# Side-chain edits in a nanobody against a DUF1327 protein

The target is a DUF1327 domain-containing protein from Enterobacteriaceae.

Target sequence: MNLQALKQALKPKLNETKIDGFTVYIHRPSIKDASNCTTLEAVLVYCVKDENGKPIFALEDDNDLINVSEIDQVLANEIYIKVLALISTEDEVDSTEKK

Starting nanobody, numbered sequentially along the chain: EVQLVESGGGLVQPGGSLRLSCAASGRSIFGLILAWYRQAPGKGRELVAGISGMGQTGYADSVKGRFTISRDNAKNTLYLQMNSLRPEDTAVYYCAAVELGSKPVDELTAEDYAYWGQGTLVTVSS

All structures here are computer models, and all effects on binding are predicted from them rather than measured.

## Trial 1: Leu100Ile + Asp106Glu

The likely effect of Leu100Ile + Asp106Glu is that binding gets much weaker than in the starting design, which remains the incumbent. The binder's Leu100, in CDR3, lies against target Thr39, Leu40 and Tyr80, while its Asp106 has no consistent partner. The variant cannot be placed reliably on the target. Isoleucine branches closer to the backbone than leucine and may fit this patch poorly, but the effects of the two edits cannot be separated.

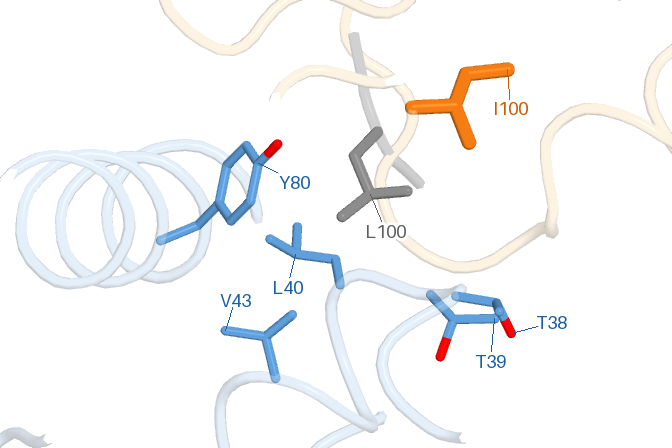
Leu100Ile, overlaid on the incumbent's pose, with the old side chain in gray, the new one in orange, and target residues including Thr39, Leu40 and Tyr80 in blue. In every panel, a dashed line is a polar contact in that particular model; the text goes by what most predictions agree on, which may be fewer bonds.

## Trial 2: Phe30Met

In the computational screen, Phe30Met is predicted to weaken binding greatly. In the incumbent, Phe30 of CDR1 rests on a target helix at Ile81, Leu84 and Ala85, and reaches Ser88 just beyond. With methionine, no dependable binding arrangement emerges. A broad, rigid ring probably covers this mostly nonpolar surface better than a thin, flexible chain, and Phe30 is kept.

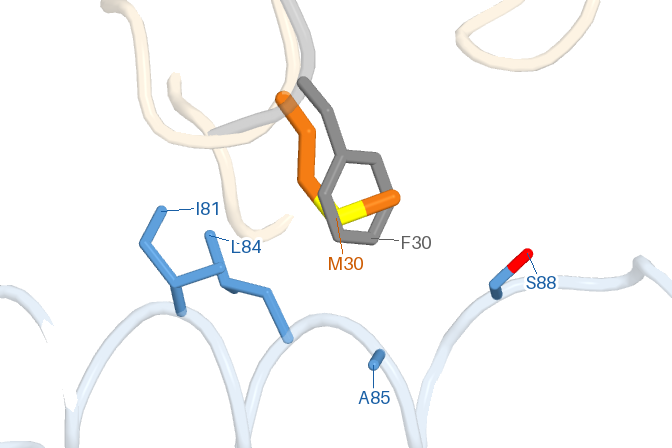
Phe30Met beside target Ile81, Leu84, Ala85 and Ser88.

## Trial 3: Lys103His

Lys103His is predicted to make the nanobody bind the target far worse. Lys103, in CDR3, only grazes target Thr38 and Thr39, yet the histidine variant has no well-defined position on the target. Such light contact does not explain so large a loss. The incumbent keeps its lysine.

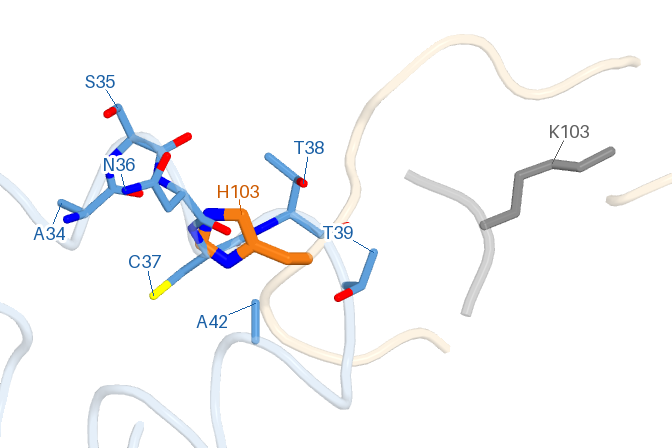
Lys103His, overlaid on the incumbent's pose, near target Cys37, Thr38 and Thr39.

## Trial 4: Met54Trp

Met54Trp is expected to render the binder far less potent at binding than the incumbent. Met54, in CDR2, nestles against target Cys37 and Ile87, whereas the tryptophan variant yields no trustworthy model of the complex. Both residues are hydrophobic, so shape is a plausible cause: methionine can bend to fit where a rigid indole ring cannot. The edit is dropped.

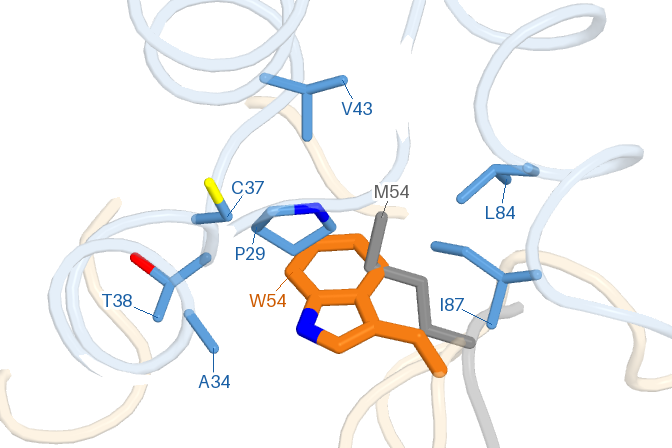
Met54Trp among target Cys37, Val43, Leu84 and Ile87.

## Trial 5: Phe30Tyr

With Phe30Tyr, the binder is expected to bind much less tightly. Tyrosine adds only a hydroxyl to the ring that covers target Ile81, Leu84, Ala85 and Ser88, but the placement of the nanobody becomes uncertain. The hydroxyl may crowd the site or be buried without a hydrogen-bond partner. An aromatic ring alone appears insufficient, and Phe30 stays.

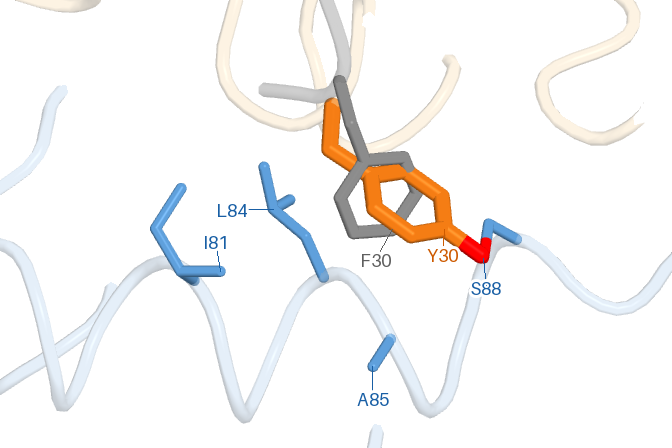
Phe30Tyr beside target Ile81, Leu84, Ala85 and Ser88.

## Trial 6: Gly53Leu + Leu100Trp

The predicted effect of Gly53Leu + Leu100Trp is that binding gets much weaker. In the incumbent, Gly53 of CDR2 skims target Tyr80 and Leu84, and Leu100 meets the same Tyr80 along with target Thr39 and Leu40. The variant has no reliable pose. Both edits add bulk near that tyrosine, which suggests crowding, although either or both could be responsible. Neither is carried forward.

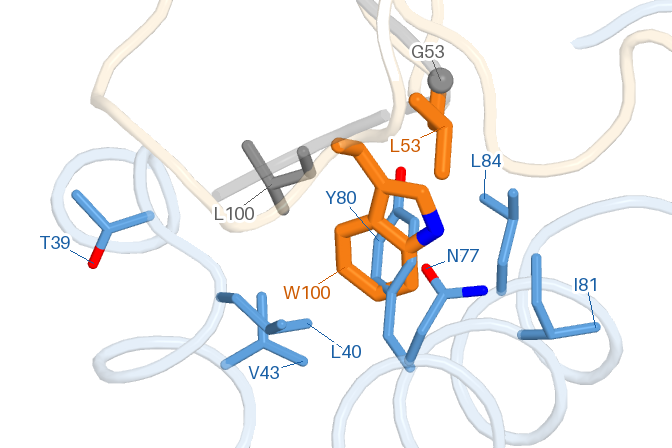
Gly53Leu + Leu100Trp, overlaid on the incumbent's pose, with target Thr39, Leu40, Tyr80 and Leu84.

## Trial 7: Leu100Pro

The computational screen predicts that Leu100Pro strengthens binding. Proline keeps leucine's contacts with target Leu40 and Tyr80 but lets go of Thr39, and the nanobody shifts so that its Pro104 gains contact with target Thr38. Hydrogen bonds are lost between the binder's Gly31 backbone and target Tyr80, between binder Ser102 and target Glu41, and between the backbones of binder Val105 and target Thr38.

These changes do not readily explain a gain. Proline restricts the backbone and might steady this version of CDR3 in the shifted pose. The variant becomes the incumbent.

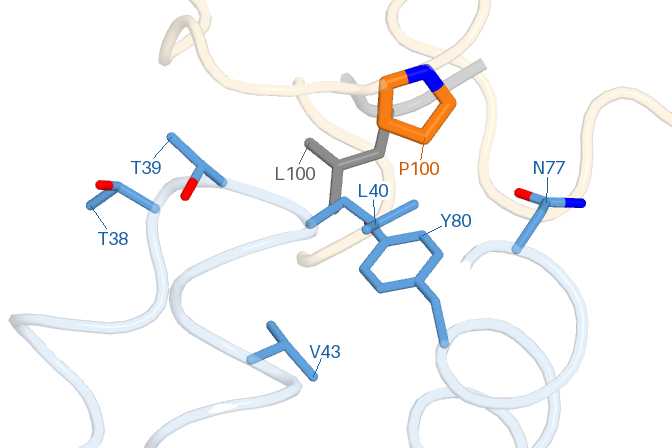
Leu100Pro with target Thr38, Thr39, Leu40 and Tyr80.

## Trial 8: Gln56His

Gln56His leaves the nanobody binding about as well as the incumbent, according to the prediction. Gln56, in CDR2, leans on target Thr38 and forms a hydrogen bond to the backbone of target Cys37. Histidine retains the packing without the bond, so the bond may be worth little here, or the ring may compensate for it. The incumbent is unchanged.

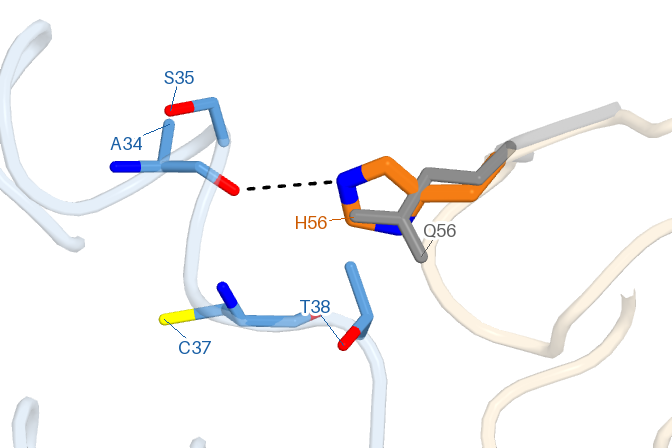
Gln56His next to target Ala34, Ser35, Cys37 and Thr38.

## Trial 9: Gly55Arg + Pro104Ser

Gly55Arg + Pro104Ser is predicted to render the binder more potent at binding than the incumbent. Gly55, in CDR2, has no lasting contact, whereas the long, positively charged arginine forms a salt bridge with target Glu92. In CDR3, serine keeps proline's contact with target Thr38 and gives up Thr39. Elsewhere, binder Ser28 and Phe30 now reach target Thr96, and the binder's framework residue Asn73 meets target Glu92.

The interface thus spreads along the helix near the target's C-terminus. Charge pairing is an attractive explanation, but the gain belongs to the two edits together. Both join Pro100 in the new incumbent.

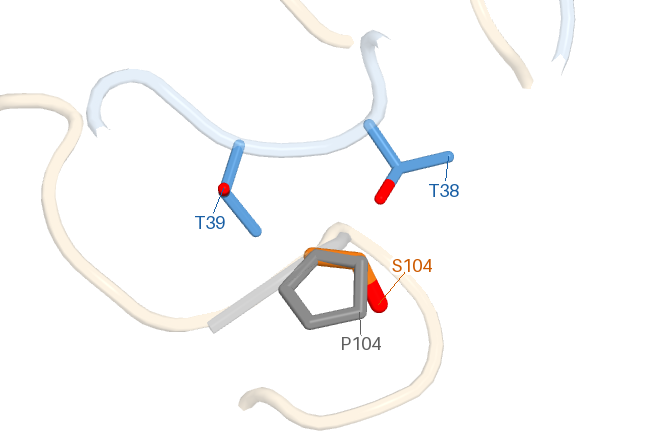
Pro104Ser beside target Thr38 and Thr39.

## Trial 10: Glu99Gly

With Glu99Gly, the binder is expected to bind about as tightly as before. Glu99, in CDR3, only brushes target Asn77, and glycine makes no regular contact. Binder Gln56 gains a hydrogen bond to the backbone of target Thr38, with no evident net benefit. The glutamate seems to contribute little, but removing it offers no advantage, so the incumbent stands.

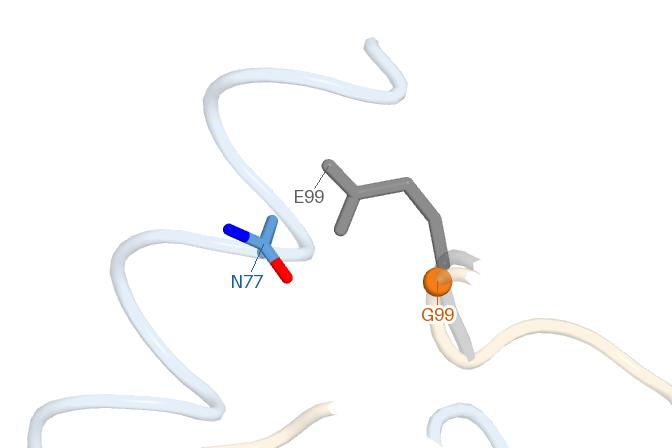
Glu99Gly near target Asn77.

## Trial 11: Gly53Trp

The expected effect of Gly53Trp is that binding gets far weaker. Binder Gly53 lies just within reach of target Tyr80 and Leu84, and with tryptophan there the model finds no convincing complex. A glycine that makes little contact need not mark an empty pocket: the loop may pass too close to admit a large side chain, or may need a backbone shape that glycine allows. Either reading also fits Trial 6. Gly53 is retained.

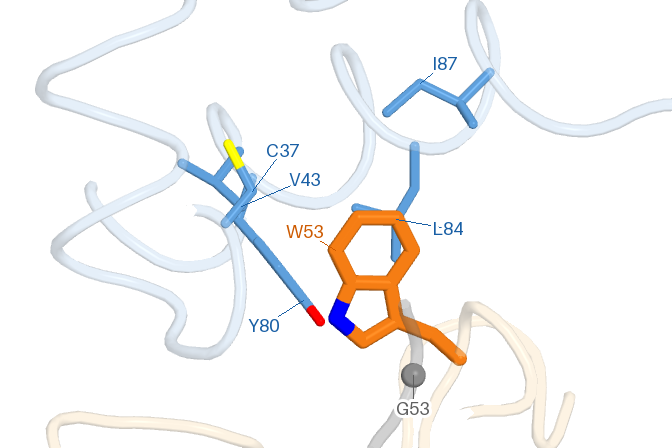
Gly53Trp with target Val43, Tyr80, Leu84 and Ile87.

## Trial 12: Ser104Tyr

In the computational screen, Ser104Tyr is predicted to weaken binding sharply. Tyrosine touches target Thr38 as serine does, but binder Ser28 loses target Thr96, and binder Gln56 loses its hydrogen bond to the target's Cys37 backbone. Serine and proline are both compact, so the larger ring may nudge the nanobody enough to disturb its other loops. The incumbent keeps Ser104.

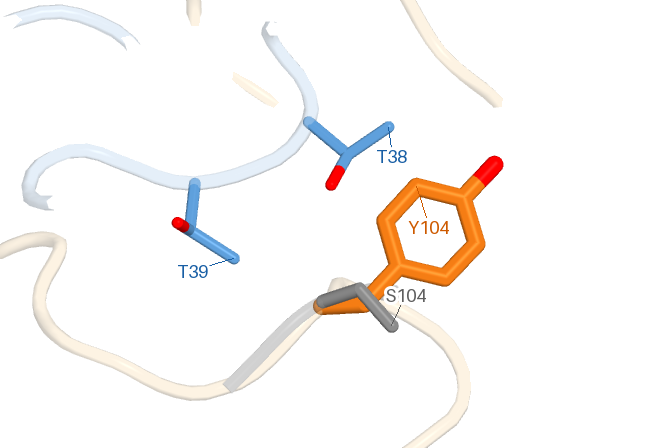
Ser104Tyr beside target Thr38 and Thr39.

## Trial 13: Pro100Leu

Pro100Leu is modelled as making the nanobody bind the target better. Leucine holds target Leu40 and Tyr80 and regains Thr39. Hydrogen bonds return between the binder's Gly31 backbone and target Tyr80, and between binder Ser102 and target Glu41. Binder Met54 trades contact with target Leu84 for Cys37.

This edit reverses Trial 7, yet each is favored in its turn. The background now includes Arg55 and Ser104, which suggests that the preferred residue at position 100 depends on how the rest of the binder sits. The leucine variant becomes the incumbent.

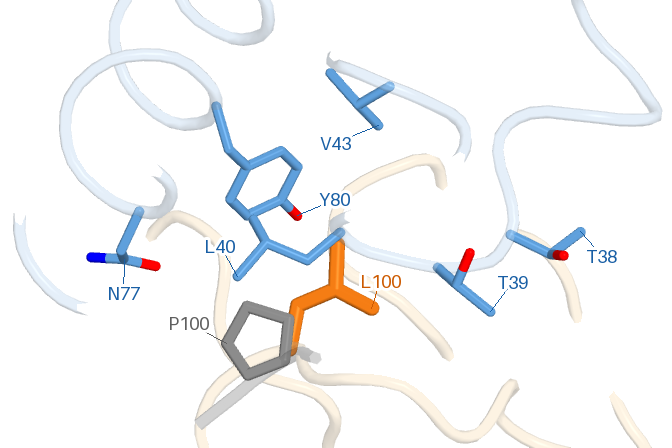
Pro100Leu with target Thr39, Leu40, Val43 and Tyr80.

## Trial 14: Ser28Tyr + Leu100Trp

Relative to the incumbent, Ser28Tyr + Leu100Trp is expected to render the binder much less potent at binding. Binder Ser28, in CDR1, sits against target Thr96, and binder Leu100 against target Thr39, Leu40 and Tyr80. The variant's position is too uncertain to assign contacts. Leu100Trp also features in Trial 6, so tryptophan may be too large here, but neither trial separates it from its companion edit. Both edits are set aside.

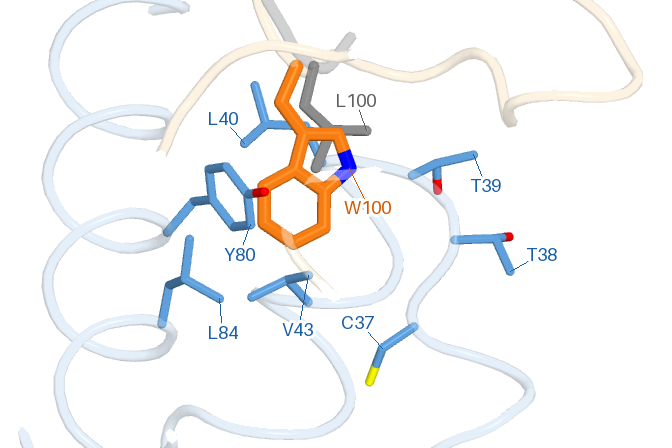
Leu100Trp, overlaid on the incumbent's pose, among target Thr39, Leu40, Val43 and Tyr80.

## Trial 15: Phe30Leu + Gly53Tyr

With Phe30Leu + Gly53Tyr, the binder is expected to bind far less tightly. The incumbent's Phe30 spans target Ile81, Leu84, Ala85, Ser88 and Thr96, and its Gly53 lightly meets target Tyr80 and Leu84. No credible pose is found for the variant. One edit shrinks a hydrophobic anchor and the other adds a ring where tryptophan fares badly, so both may contribute. The incumbent remains.

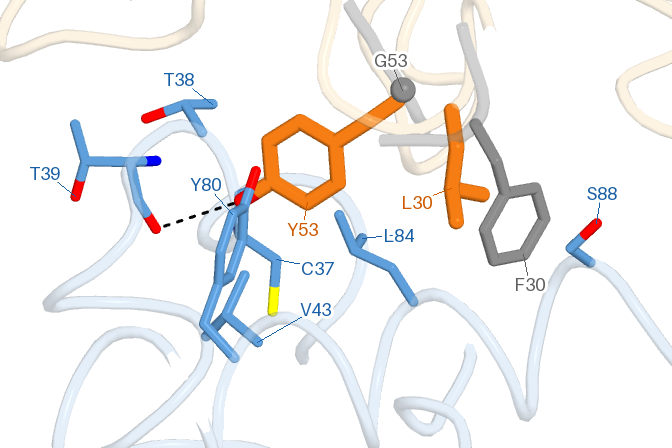
Phe30Leu + Gly53Tyr with target Tyr80, Leu84 and Ser88.

## Trial 16: Phe30Leu

The predicted effect of Phe30Leu alone is that binding gets weaker. Leucine keeps phenylalanine's contacts with target Ile81 and Leu84 but misses Ala85, Ser88 and Thr96. The nanobody moves: its Met54 picks up target Tyr80 and Leu84, and its Arg55 switches salt-bridge partner from target Glu92 to Asp91. The hydrogen bonds from binder Gly31 to target Tyr80 and from binder Asn73 to target Glu92 disappear.

Leucine apparently replaces only part of the ring's surface, and the edit is not kept. The loss is milder than in Trial 15, implying that Gly53Tyr adds a penalty there.

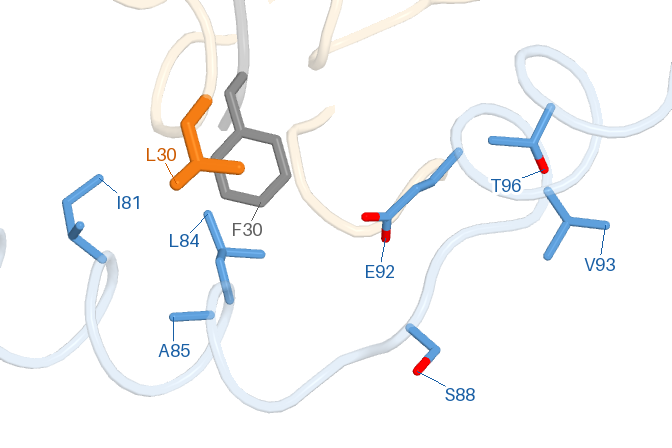
Phe30Leu with target Ile81, Leu84, Ala85, Ser88, Glu92 and Thr96.

## The best design and what the target favors

The best design of the series is the incumbent from Trial 13. It differs from the start by Gly55Arg + Pro104Ser, is predicted to bind far better, and has a confidently modelled interface.

Final sequence: EVQLVESGGGLVQPGGSLRLSCAASGRSIFGLILAWYRQAPGKGRELVAGISGMRQTGYADSVKGRFTISRDNAKNTLYLQMNSLRPEDTAVYYCAAVELGSKSVDELTAEDYAYWGQGTLVTVSS

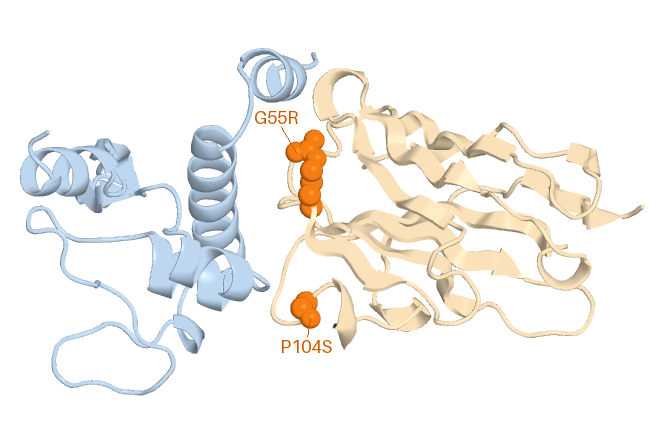
The whole final complex, with the target in pale blue, the binder in pale orange, and the side chains that differ from the start as orange spheres.

The predictions favor a binder with closely fitted hydrophobic side chains. Phenylalanine at position 30 covers the target helix around Ile81, Leu84 and Ala85 and outperforms leucine, methionine and tyrosine. A flexible methionine at 54 suits target Cys37 and Ile87. Leucine at 100 fits target Thr39, Leu40 and Tyr80, and is preferred to proline once the binder carries Arg55 and Ser104.

Around this core, the predictions favor arginine at 55, facing target Glu92, together with a small serine at 104 beside target Thr38. Hydrogen bonds complete the modelled interface, linking binder Gly31, Gln56, Asn73, Gly101 and Ser102 to target Tyr80, Cys37, Glu92, Leu40 and Glu41, respectively.

Binder positions 56 and 99 tolerate the edits tried, whereas Gly53 and Lys103 are best kept despite their faint contacts. The predictions argue against large aromatic side chains at 53, 54 and 104. Isoleucine and tryptophan at 100 are also suspect, though each appears only alongside another edit.